Scientist: How does an antibody grip a surface where acidic side chains lie among exposed hydrophobic ones? That is the problem posed by this type II toxin-antitoxin system HicB family antitoxin from Hyphomicrobiales.

The target sequence, possibly a single domain: MRHFLAILEDAGPNHAVGVWFPDVPGCFSAGDTFDEALVNAREALASHLALLRSEGAALPSPRTIEELKRDSEVAGELKDYIVAAVDYDEAAISEAAE

The starting Fv: VH: QVQLQQPGAELVKPGASVKMSCKASGYTFLRTHLTWVKQRPGQGLEWIGDIIQLYGFINYNEKFKSKATLTVDTSSSTAYMQLRSLTSEDSAVYYCARIGWSSPRSSEFKGYWGQGTSVTVSS VL: DIVLTQSPVSLAVSLGQRATISCRASESISSLSAGAYYWYQQKPGQAPKLLIYRFGNLKSGIPARFSGSGSRTDFTLTIHPVEADDVATYYCQQLFGFRLTFGGGTKLEIK

Colleague: Every structure and outcome here is a computed prediction, and none comes from an assay. Numbering runs sequentially along each chain. I call antibody residues heavy or light; the rest belong to the target.

Scientist: What happens with light L32→G and light S33→G together, in CDR-L1?

Colleague: The pair ranks better and becomes the current lead. Light L32 rests against E43, whereas its replacement hydrogen-bonds to S29 through the backbone; light 33 only grazes the target either way. Light A34 gains a backbone bond with F28, and heavy W101 loses one with G26. Flexible glycines may let the loop settle against the target, though neither mutation can be credited alone.

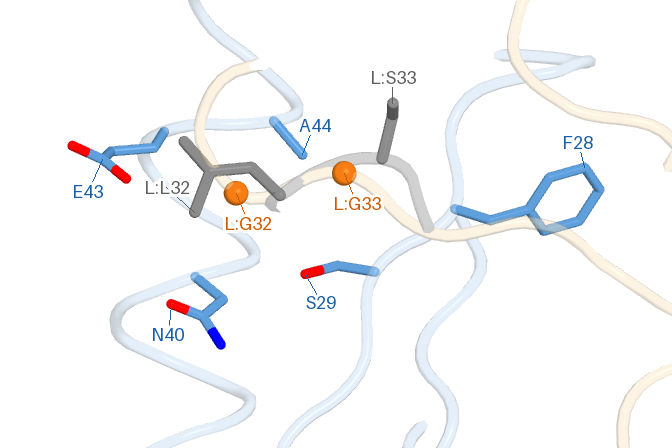
Light L32→G and S33→G near F28, S29 and E43, with old side chains gray, new ones orange and target residues blue. Each close-up shows one of several predicted models, with close polar atoms joined by dashes; a bond that most other predictions lack is treated as absent in the text.

Scientist: And heavy P104→R, in CDR-H3?

Colleague: Predicted affinity is lower. The proline has no steady contact, while arginine reaches E73 but approaches the like-charged R63. Salt bridges from heavy R31 to D23 and heavy R98 to E73 disappear. Repulsion or a less constrained loop could be responsible.

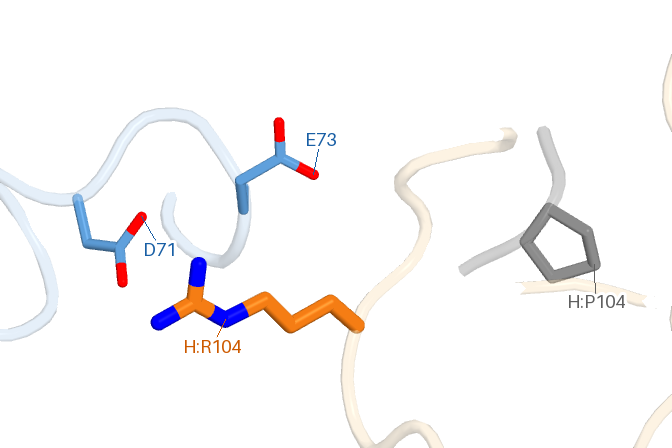
Heavy P104→R beside D71 and E73, with the old binder overlaid on the new pose.

Scientist: What about heavy S106→F, in the same loop?

Colleague: It ranks about level with the current lead. Serine makes no lasting contact here, and the ring merely brushes E73, so it probably buries little surface. We keep serine.

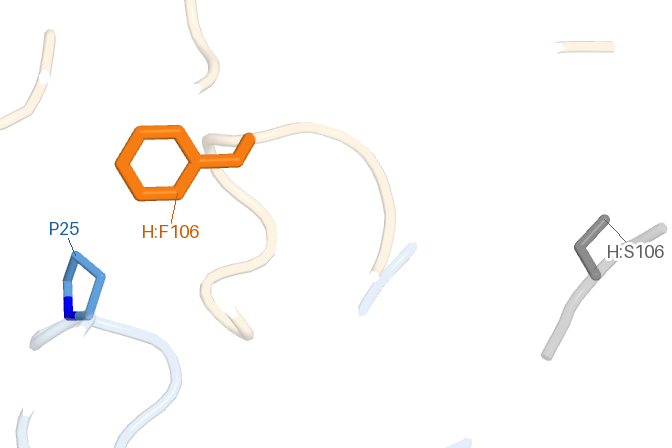
Heavy S106→F with P25, the old binder overlaid on the new pose.

Scientist: The next step is light F98→L, in CDR-L3.

Colleague: That comes out ahead in the prediction and is carried forward. Phenylalanine lies against H48, L51 and L52; leucine keeps only L51. Reduced contact doesn't explain a gain, though a smaller hydrophobic group may sit more comfortably against this helix.

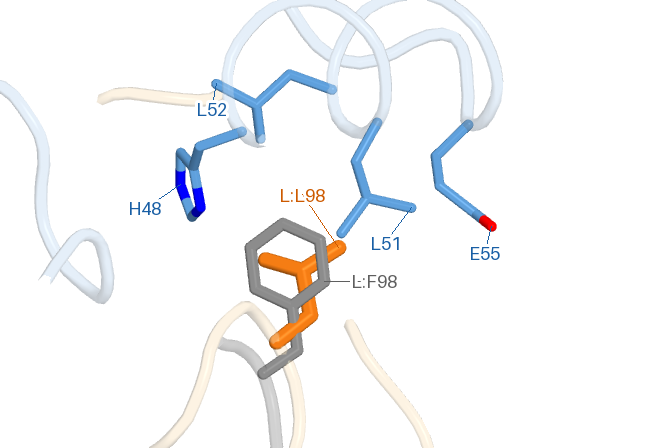
Light F98→L beside H48, L51, L52 and E55.

Scientist: How does light A34→L fare?

Colleague: Predicted affinity is essentially unchanged, so alanine stays. Both residues bond to the F28 backbone and touch S29. Leucine also reaches A30, but the shared backbone bond may be what matters.

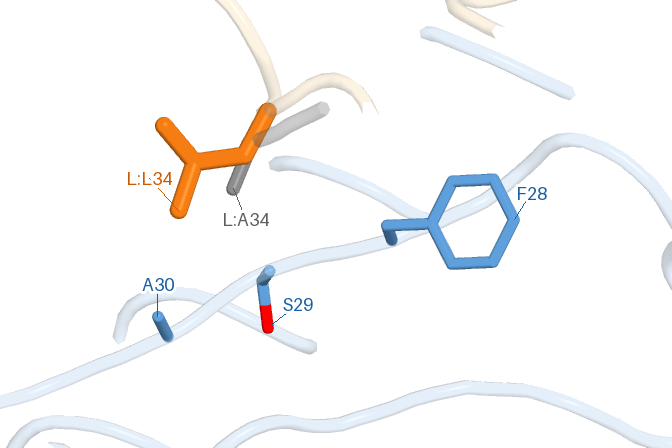
Light A34→L alongside F28, S29 and A30.

Scientist: And heavy F57→W, in CDR-H2?

Colleague: It scores far below the current lead. Tryptophan keeps the contact with A57 and adds E55, but heavy R31 and heavy R105 lose salt bridges to D23 and E77, and light F55 leaves W20. The larger ring may be displacing the antibody.

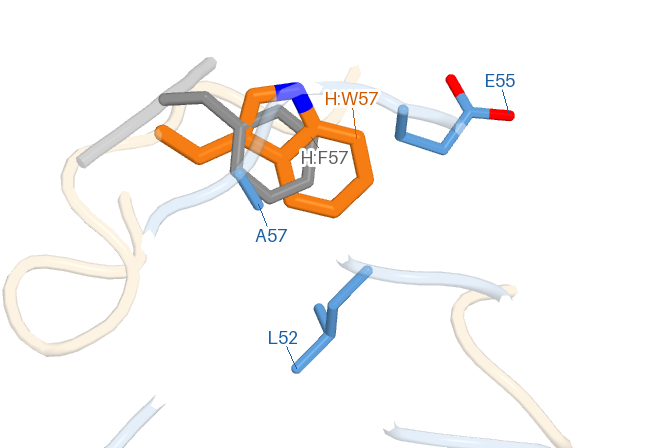
Heavy F57→W near L52, E55 and A57.

Scientist: What does heavy Y27→A do in CDR-H1?

Colleague: The design is expected to be a stronger binder, and it becomes the current lead. Tyrosine only skims E73, and alanine has no steady contact, so the contacts leave this gain unexplained.

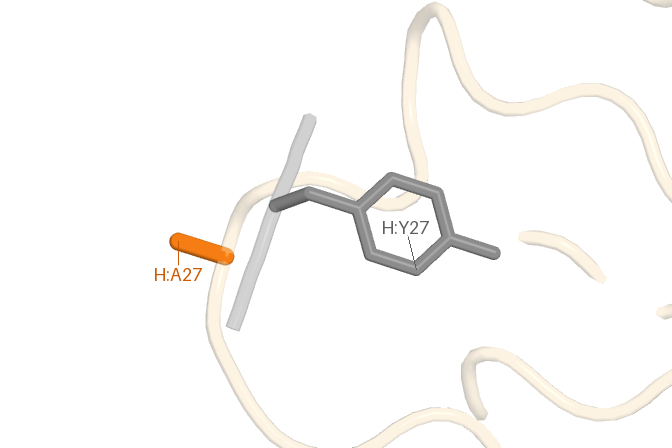
Heavy Y27→A, the old binder overlaid on the new pose, with no target residue close enough to draw.

Scientist: Suppose we make heavy F57→L?

Colleague: The prediction is about even, and phenylalanine stays. In the current lead it touches E55 and A57; leucine keeps just A57. This position apparently tolerates a smaller hydrophobe much better than a larger one. The bridge from heavy R31 to D23 goes here too, so that loss alone hardly explains the tryptophan result.

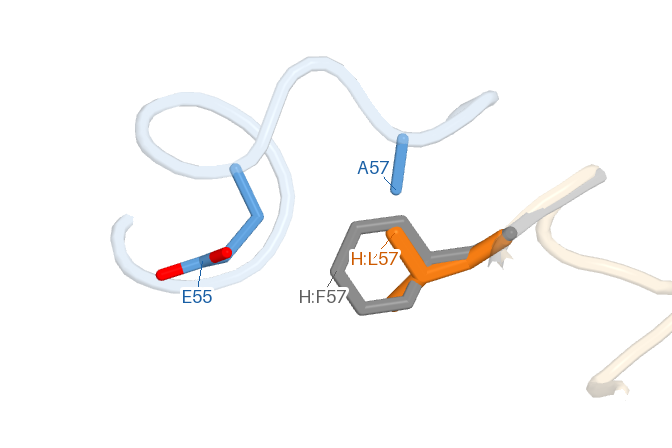
Heavy F57→L next to E55 and A57.

Scientist: What about light R54→T, in CDR-L2?

Colleague: That ranks worse. Arginine forms salt bridges with E9 and E77 while lying against W20 and F28. Short, neutral threonine retains only F28. Heavy R105 shifts toward E9 and W20, but gives up its own bridges to E77 and D80, which seems a poor exchange.

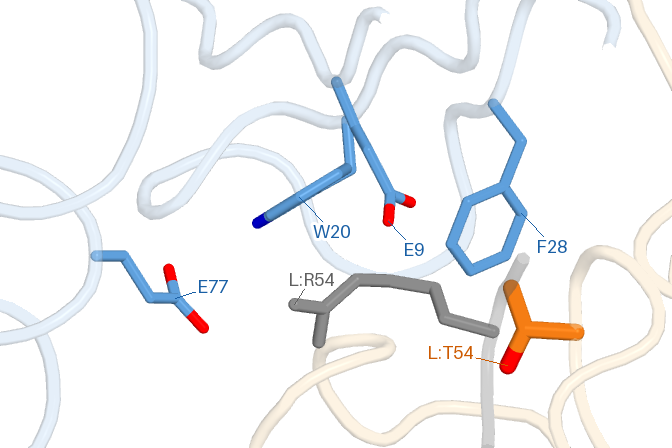
Light R54→T among E9, W20, F28 and E77.

Scientist: Then light F55→G with light G97→Q?

Colleague: Predicted affinity is much lower. The ring of light F55 covers E9, G18, V19, W20 and F28, and glycine holds none of them steadily. In CDR-L3, glutamine touches L51 but loses the backbone bond that light G97 makes with G26. Either loss could hurt, and this step cannot separate them.

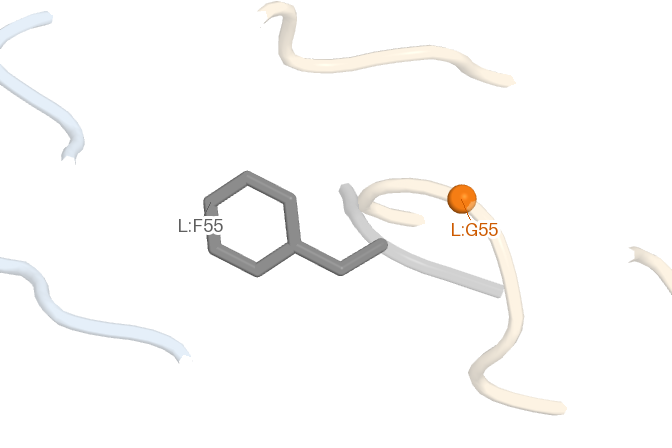
Light F55→G, the old binder overlaid on the new pose, with no target residue near enough to show.

Scientist: How does heavy Y55→R turn out, in CDR-H2?

Colleague: It falls far behind in the prediction. Tyrosine nestles against P25, L52 and P60, and hydrogen-bonds to H48 and the backbones of P25 and A58. The arginine variant cannot be placed with confidence, so its contacts are unknown. A charge plausibly suits this largely nonpolar pocket poorly.

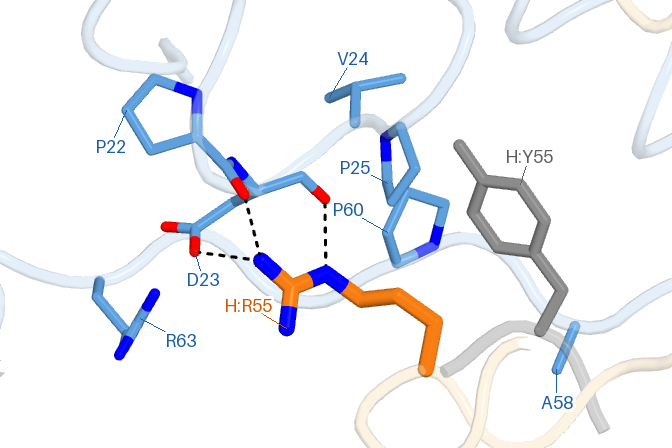
Heavy Y55→R with target residues including P25, A58, P60 and R63.

Scientist: And heavy Y55→W together with light G32→Q?

Colleague: This pair ranks far worse. Tryptophan keeps the hydrophobic contacts and adds V24, but loses the tyrosine's hydrogen bonds. Glutamine bonds to E43 in place of glycine's backbone bond to S29, and light A34 lets go of F28 and S29. Hydrophobic bulk may be no substitute for those bonds, but we cannot apportion the blame.

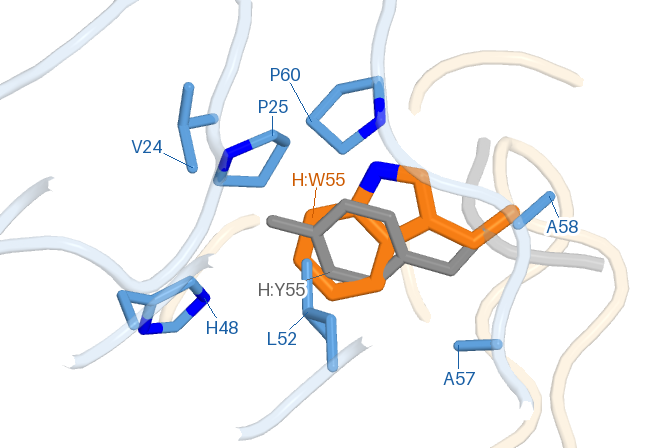
Heavy Y55→W amid V24, P25, H48, L52 and P60.

Scientist: What comes of heavy F109→D, in CDR-H3?

Colleague: We expect a weaker binder. Phenylalanine leans on E73, whereas aspartate puts a negative charge beside it. Lost packing and repulsion probably both contribute.

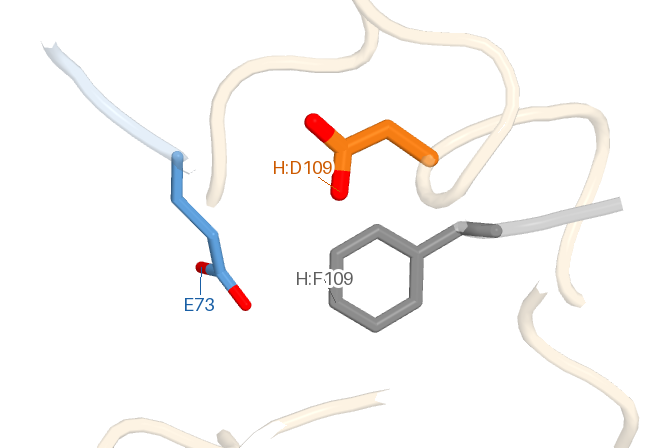
Heavy F109→D beside E73.

Scientist: How about light R54→K?

Colleague: It scores far below the current lead. Lysine keeps the charge, yet like threonine it touches only F28, losing W20 and the bridges to E9 and E77. That suggests the site needs arginine's flat, branched guanidinium group, which can engage several partners. Why lysine suffers more than threonine is unclear.

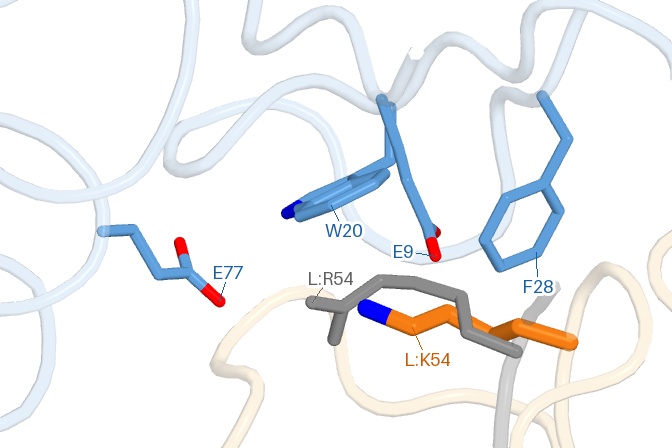
Light R54→K with E9, W20, F28 and E77.

Scientist: And light S31→L, in CDR-L1?

Colleague: The ranking hardly moves, so serine remains. Contact with E43 gives way to a backbone bond with A44, apparently an even trade along that helix.

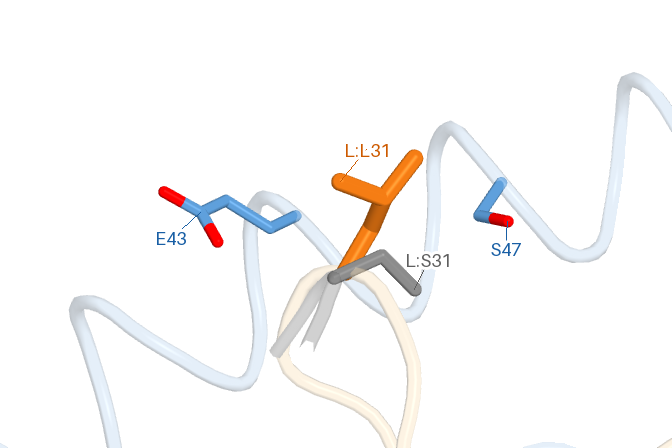
Light S31→L near E43 and S47.

Scientist: What does heavy L54→Y bring to CDR-H2?

Colleague: Lower predicted affinity. Both side chains rest on D23 and P25, and tyrosine adds a hydrogen bond to the D23 backbone. However, heavy R31 switches from D23 to E73, and light N57 loses its bond to Y81. Accommodating the ring may cost more than the new bond returns.

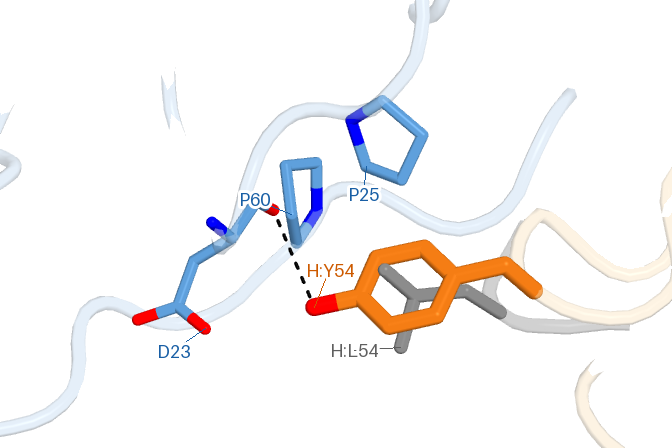
Heavy L54→Y beside D23, P25 and P60.

Scientist: What if we make light G32→F?

Colleague: It scores about the same, and glycine stays. The backbone bond to S29 is replaced by packing against N40, E43, A44 and S47. The two arrangements seem comparable, so small size is evidently not essential here.

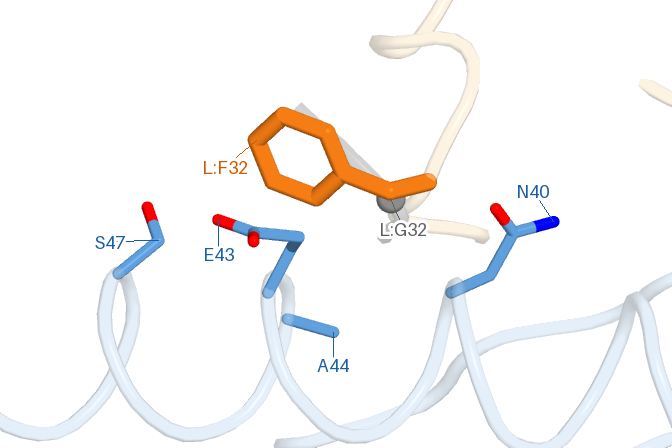
Light G32→F against N40, E43, A44 and S47.

Scientist: And light S31→R with light N57→D?

Colleague: Together they come out far behind in the prediction. Arginine touches E43, as serine does, without forming a salt bridge. In CDR-L2, asparagine's hydrogen bonds to E9 and Y81 give way to a negative charge near E9, and light R54 loses its bridge there. Repulsion is a plausible cause, though neither mutation is tested alone.

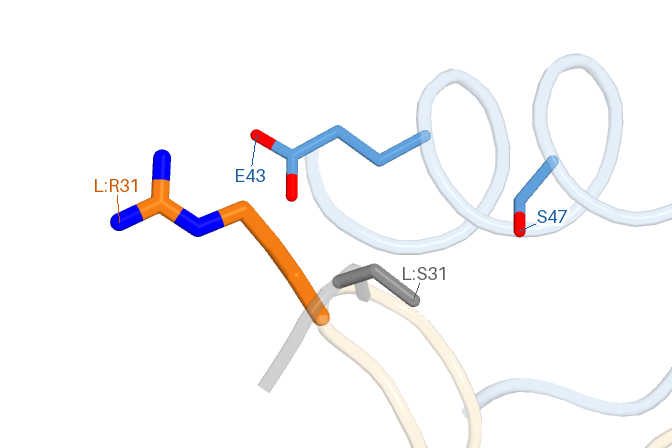
Light S31→R near E43 and S47.

Scientist: Which design is best overall?

Colleague: The one carrying light L32→G, light S33→G, light F98→L and heavy Y27→A. It ranks far better than the start, and its interface is predicted with confidence.

Its sequence: VH: QVQLQQPGAELVKPGASVKMSCKASGATFLRTHLTWVKQRPGQGLEWIGDIIQLYGFINYNEKFKSKATLTVDTSSSTAYMQLRSLTSEDSAVYYCARIGWSSPRSSEFKGYWGQGTSVTVSS VL: DIVLTQSPVSLAVSLGQRATISCRASESISSGGAGAYYWYQQKPGQAPKLLIYRFGNLKSGIPARFSGSGSRTDFTLTIHPVEADDVATYYCQQLFGLRLTFGGGTKLEIK

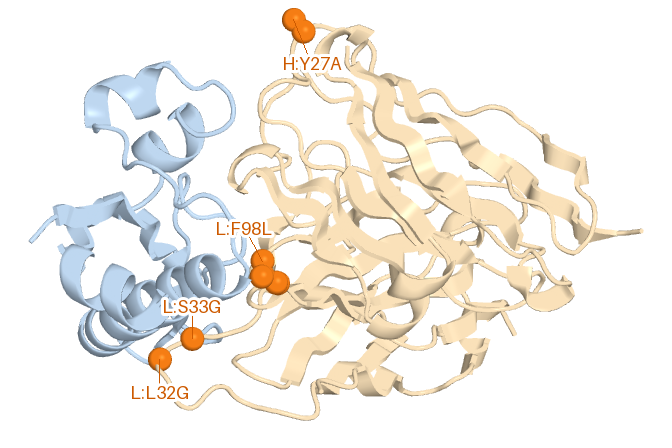
The final complex, target pale blue and binder pale orange, with side chains that differ from the start as orange spheres.

Scientist: So what does this target want from a binder?

Colleague: The predictions favor tyrosine at heavy 55, combining packing around P25 with hydrogen bonds, and arginine at light 54, bridging E9 and E77. Heavy R105 also pairs with E77 and D80. Light F55 over W20 and F28, and the backbone bonds of light G32, light A34 and light G97 along G26 to S29, look worth preserving, although their individual contributions are uncertain.

Moderately sized hydrophobes suit the remaining contacts: leucine at light 98 and heavy 54, and phenylalanine or leucine at heavy 57. Alanine is preferred to tyrosine at heavy 27. The predictions argue against bigger rings at heavy 54 and 57, arginine at heavy 55 or 104, and negative charge beside E73 or, less certainly, E9. Extra contact alone does not reliably raise predicted affinity.